# Substitutions in a minibinder against a class V aminotransferase

The target was a class V aminotransferase, possibly a single domain of it.

Target sequence: MQAWPLERKIQVTQAKIIEWYLHYKGKVAVSFSGGKDSTVLLDLARRAFPDITAAFVNTGLEYPEIRAFVKTVPNVVWLRPKMQFLKVIETYGYPVISKEVARRIYYARKGAVWAQMHLQGKNRDGSESKFAQRFVKWAYLLDAPFLISDQCCNVMKELPLDHFTRETGCSPIIGTMACESVRRKRAYLMSGCNAYMKKKPSSQPISFWLEQDVLQYLKYTGIPYASDVYGEIREKKGRLVTTGAERTGCMFCMFGVHLERRPNRFEQMADTHPKQYDFCMNRLGCGEVLDYIGAAY

Starting binder sequence: NDEKELIEFLYNHLYNAIRVLILLLKPIEEAKKEGSKDVDKQKKIMIRVIKFQIDNFFMSFDFFVRRIKKKKK

All structures and outcomes here were computed rather than measured, so experiments might show different effects on binding.

Trial 1. With p.His13Phe in helix 1, the binder was predicted to bind more tightly than the starting design. Both histidine and phenylalanine lay against the target's Gln11, with a backbone hydrogen bond to it. The contacts therefore did not explain the gain, although a less polar ring may have been easier to bury. The substitution was carried forward.

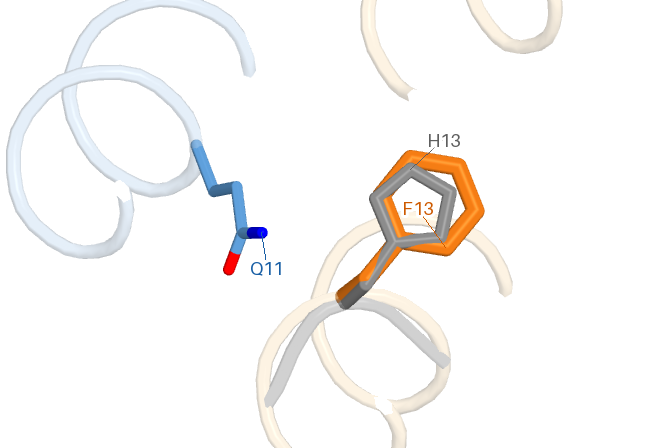
The substitution p.His13Phe beside target Gln11, with the old side chain in gray, the new one in orange and target residues in blue. Each close-up shows one of several predicted models, with close polar atoms joined by dashes; a bond that most other predictions lack is treated as absent in the text.

Trial 2. The helix 2 substitution p.Phe63Leu ranked about level with the best design so far. Phenylalanine had reached across the target's Leu6, Glu7, Ile10, Gln216, Tyr217, Tyr220 and Thr221. Leucine retained only Leu6, Glu7 and Tyr220, while binder Met59 picked up contact with Tyr220. A smaller hydrophobic side chain apparently sufficed here, but the substitution was not kept.

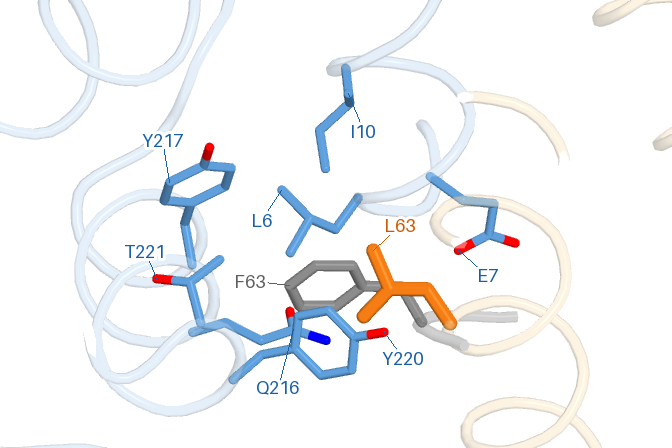
The substitution p.Phe63Leu among target Leu6, Glu7, Ile10, Gln216, Tyr217, Tyr220 and Thr221.

Trial 3. Together, p.Val20Tyr in helix 1 and p.Ser60Thr and p.Arg67Lys in helix 2 ranked far lower. Tyr20 kept valine's contacts with target Ala15 and Ile18 and added a hydrogen bond to the Ala15 backbone. Thr60 settled against target Glu7, Ile10 and Gln11, which serine had only grazed. Lys67 preserved the salt bridge to target Glu7 but lost Pro5, and binder Phe13 lost its backbone hydrogen bond to Gln11. The bulky tyrosine may have shifted helix 1, but this trial could not separate the causes, and the set was discarded.

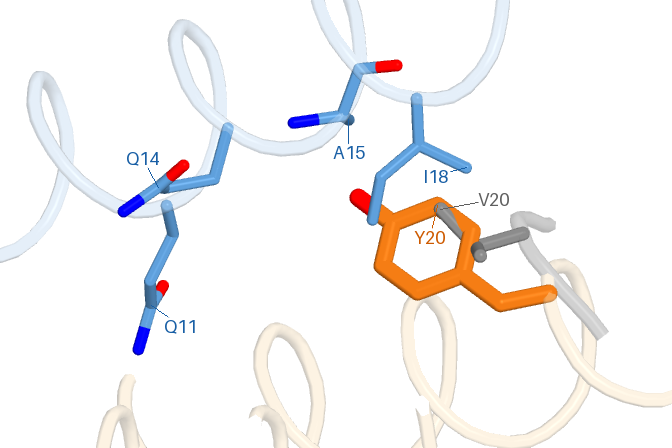
The substitution p.Val20Tyr with target Gln11, Gln14, Ala15 and Ile18.

Trial 4. On its own, p.Ser60Thr ranked higher and joined the best design so far. Threonine packed against target Glu7, Ile10 and Gln11 and formed a hydrogen bond to Gln11, which binder Asn16 now also touched. The extra methyl group probably filled space that serine had left open, without sacrificing the hydroxyl. This suggested that the loss in trial 3 had involved Tyr20, Lys67 or both.

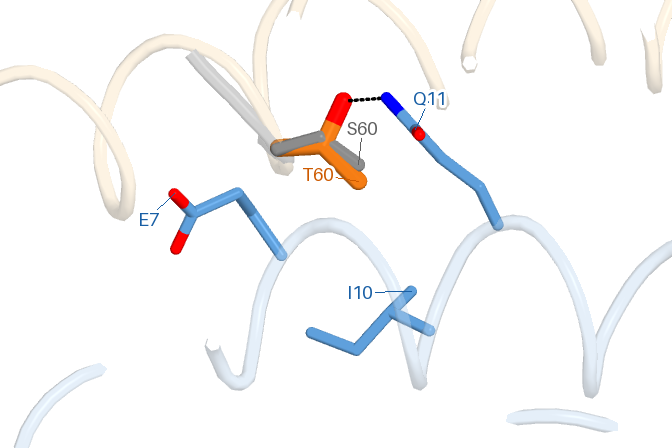
The substitution p.Ser60Thr with target Glu7, Ile10 and Gln11.

Trial 5. The binder carrying p.Met59Asp in helix 2 was predicted to bind far more weakly. Methionine had rested against target Arg47, and an aspartate might have been expected to pair with that positive charge. However, the variant could not be placed reliably on the target, so its contacts were unknown. Plausibly, the site needed a long nonpolar side chain, and a short carboxylate was costly to bury. Met59 stayed.

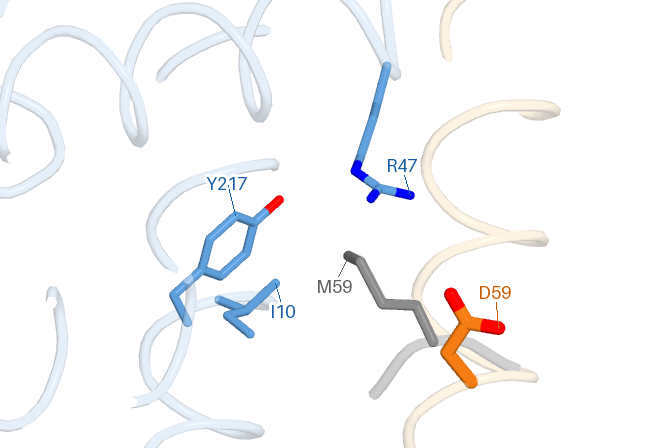
The substitution p.Met59Asp, laid onto the earlier design's pose, with target Ile10, Arg47 and Tyr217.

Trial 6. Combining p.Phe52Asp, p.Phe63His and p.Phe64Val, all in helix 2, gave a design that ranked lower. Phe52 had covered target Gln14, Ile18, Arg47 and Ala48, whereas aspartate reached only Ala48. His63 formed hydrogen bonds with target Gln216 and Tyr220 but left Leu6, Glu7 and Ile10, among others. Val64 still touched target Glu7. Elsewhere, binder Thr60 lost its hold on Gln11, and binder Glu5 came near the like-charged Glu7. The new polar contacts seemingly did not repay the lost packing, and none of these substitutions was retained.

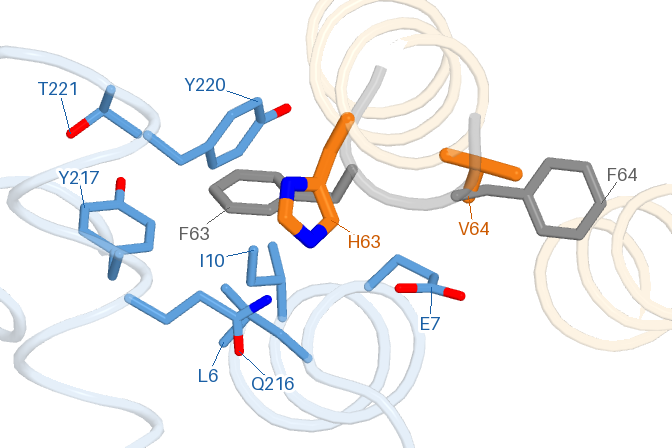
The substitutions p.Phe63His and p.Phe64Val with target Leu6, Glu7, Ile10, Gln216, Tyr217, Tyr220 and Thr221.

Trial 7. Weaker binding was predicted for p.Asn16Gln in helix 1 with p.Val49Trp and p.Arg66Trp in helix 2. Gln16 kept target Gln11 and Val12 but lost Ala15. Val49 had sat against target Ile18 and Phe49, while tryptophan found no lasting contact. Trp66 touched target Gln216 in place of Tyr220. Binder Arg48 also lost its hydrogen bond to the target's Arg47 backbone and its contact with Pro50. The larger side chains may have fitted poorly, though none was tested alone, and the set was dropped.

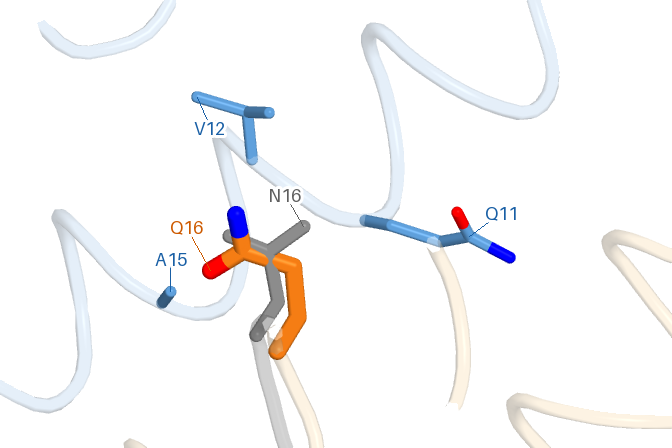
The substitution p.Asn16Gln with target Gln11, Val12 and Ala15.

Trial 8. The ranking was essentially unchanged by p.Ile22Lys in helix 1. Neither isoleucine nor lysine made persistent contact with the target, which probably explained why the added charge mattered so little. The binder kept Ile22.

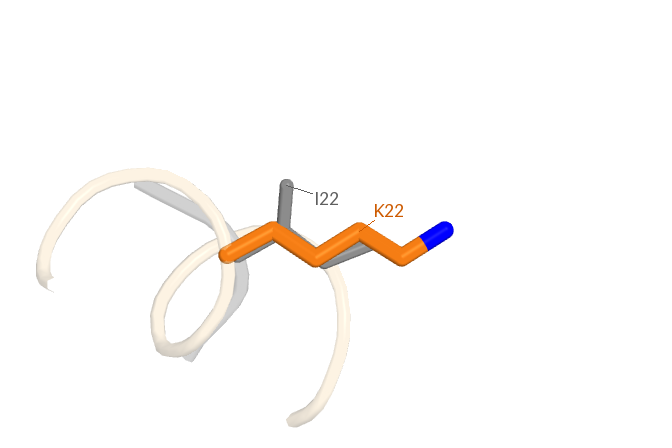
The substitution p.Ile22Lys, with no target residue close enough to be drawn.

Trial 9. A design with p.Ile45Phe, p.Phe52Tyr and p.Arg67Asn, all in helix 2, ranked lower. Isoleucine had only brushed target Leu22, whereas Phe45 packed against Tyr21, Leu22 and Phe49. Tyr52 kept phenylalanine's contacts and added a hydrogen bond to target Gln14. Asn67, short and neutral, gave up the salt bridge to target Glu7 and scarcely reached Pro5. Binder Asn16 and Arg48 lost contacts too. These losses may have outweighed the new aromatic packing, and the set was not adopted.

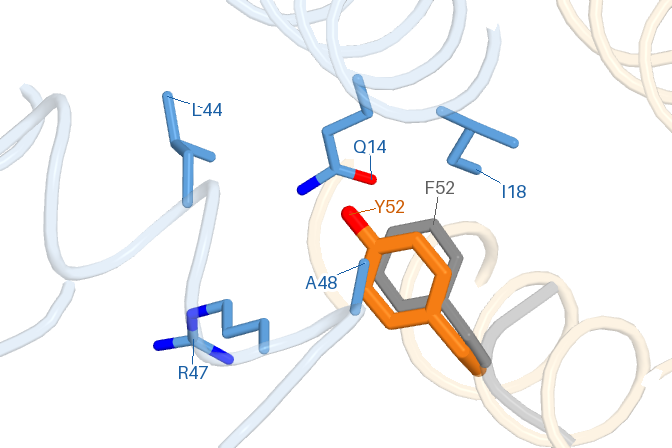
The substitution p.Phe52Tyr with target Gln14, Ile18, Leu44, Arg47 and Ala48.

Trial 10. The combination of p.Pro27Asn in helix 1 with p.Phe52Ser and p.Phe63Leu in helix 2 was predicted to bind more tightly. Proline had made no stable contact, and Asn27 only skimmed target Leu22 and Lys25. Ser52 gave up target Ile18 and Arg47, kept Ala48 and made a backbone hydrogen bond with Gln14. Leu63 made the same contacts as in trial 2. Nearby, binder Asp55 gained a salt bridge to Arg47, Asn56 packed against Gln14 and Met59 reached Ile10, although Asn16 lost Gln11 and Arg48 lost its hydrogen bond to Arg47.

Removing the ring at position 52 may have let helix 2 settle differently, and replacing proline may have steadied helix 1. Leu63 alone had been neutral, but neither of the other substitutions was isolated. All three were carried forward.

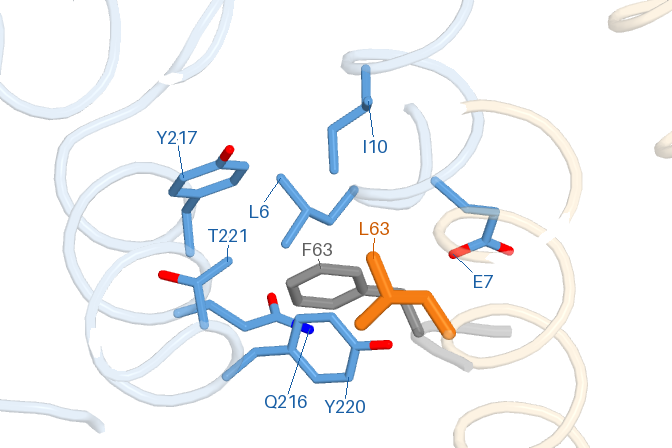
The substitution p.Phe63Leu with target Leu6, Glu7, Ile10, Gln216, Tyr217, Tyr220 and Thr221.

Trial 11. With p.Asn16Thr and p.Leu24Glu in helix 1 and p.Val49Phe in helix 2, the design ranked far lower. Thr16 gained a hydrogen bond to target Arg8 and kept Ala15 but lost Val12. Glu24 still touched target Leu22, placing a charge where two leucines had met. The binder's new Phe49 kept Ile18 but lost the target's Phe49. The hydrogen bonds from binder Arg48 to Ala48 and from Ser52 to Gln14 also disappeared. Disruption of this hydrophobic patch was a plausible cause, and the set was rejected.

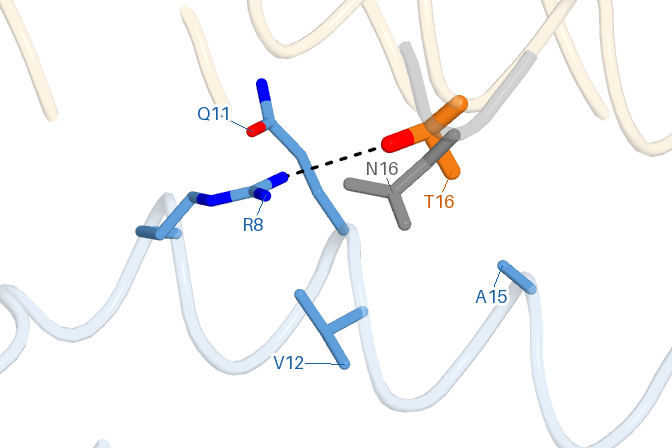
The substitution p.Asn16Thr with target Arg8, Gln11, Val12 and Ala15.

Trial 12. Predicted binding stayed about the same with p.Asn12Phe in helix 1. The ring kept asparagine's contact with target Arg8 and extended to Trp4, while binder Phe9 gained Gln11. The contacts did not show why this extra packing brought no benefit, and Asn12 remained.

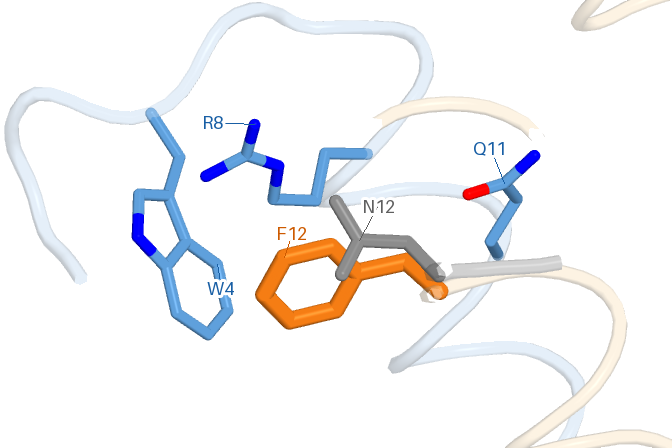
The substitution p.Asn12Phe with target Trp4, Arg8 and Gln11.

Trial 13. Introducing p.Asn27Asp and p.Glu30Gln in helix 1 with p.Leu63Val in helix 2 left the ranking much as it was. Asp27 remained marginal near target Leu22, Gln30 lost glutamate's salt bridge to target Lys25, and Val63 preserved leucine's partners. The hydrogen bonds from binder Ser52 to Gln14 and from Asp62 to Tyr220 were lost. These polar contacts therefore seemed dispensable, unless opposing effects had cancelled. The best design so far was unchanged.

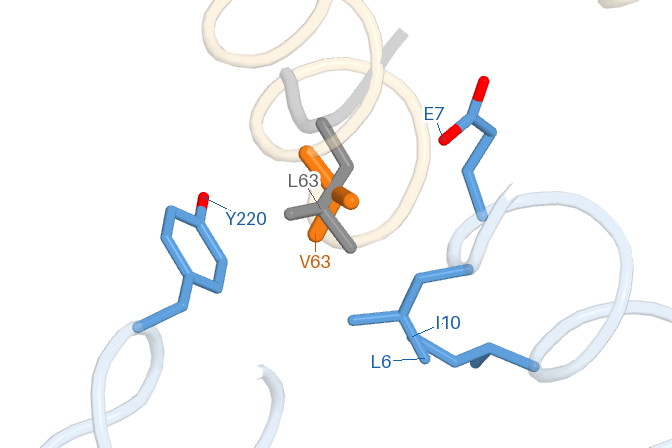
The substitution p.Leu63Val with target Leu6, Glu7, Ile10 and Tyr220.

Trial 14. The helix 1 substitutions p.Phe9Thr, p.Asn12Asp and p.Asn16Asp were together predicted to weaken binding. Both aspartates formed salt bridges with target Arg8, and Asp12 added a backbone hydrogen bond with Gln11. However, Thr9 lost phenylalanine's packing against target Glu7, and Asp16 lost Val12. Binder Asp55 also lost its salt bridge to Arg47, and Ser52 its hydrogen bond to Gln14. Neighbouring acids sharing one arginine may have been poor compensation, and the set was not kept.

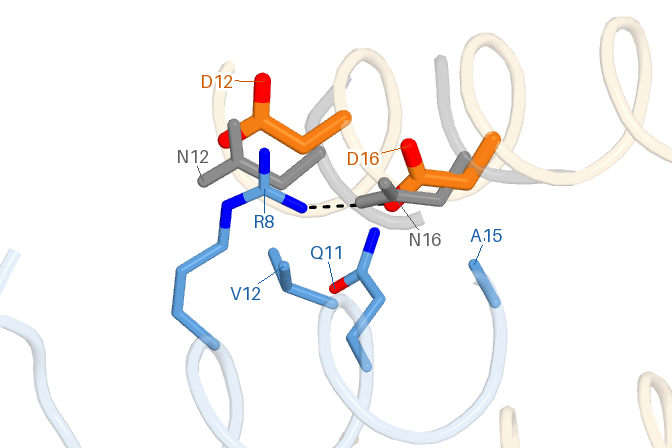
The substitutions p.Asn16Asp and p.Asn12Asp with target Arg8, Gln11, Val12 and Ala15.

The best design overall came from trial 10. It carried p.His13Phe, p.Pro27Asn, p.Phe52Ser, p.Ser60Thr and p.Phe63Leu, ranked far higher than the starting design, and had a confidently predicted interface.

Final binder sequence: NDEKELIEFLYNFLYNAIRVLILLLKNIEEAKKEGSKDVDKQKKIMIRVIKSQIDNFFMTFDLFVRRIKKKKK

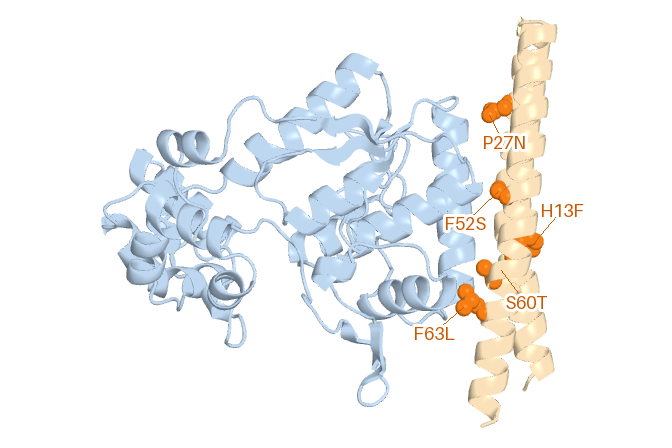
The whole final complex, with the target in pale blue, the binder in pale orange and side chains that differ from the start as orange spheres.

For this target, the predictions favored two binder helices packed along the helical stretch from Leu6 to Leu22, reaching also to Arg47, Phe49 and Tyr220. The clearest evidence came from single substitutions: phenylalanine at binder position 13, threonine at 60 against target Glu7, Ile10 and Gln11, and methionine rather than aspartate at 59 against Ile10 and Arg47. Position 63 accepted hydrophobic side chains of several sizes beside target Leu6 and Tyr220.

Combined substitutions gave less certain support for keeping Phe9, Asn16, the aliphatic Val20, Leu24 and Val49, and Arg67 paired with target Glu7. Serine at 52 belonged to the best combination, with binder Asp55 pairing with target Arg47. The predictions argued most directly against an acid at 59, and more tentatively against bulky rings at 20 and 49, a charge at 24, and adding polar contacts at the expense of existing packing.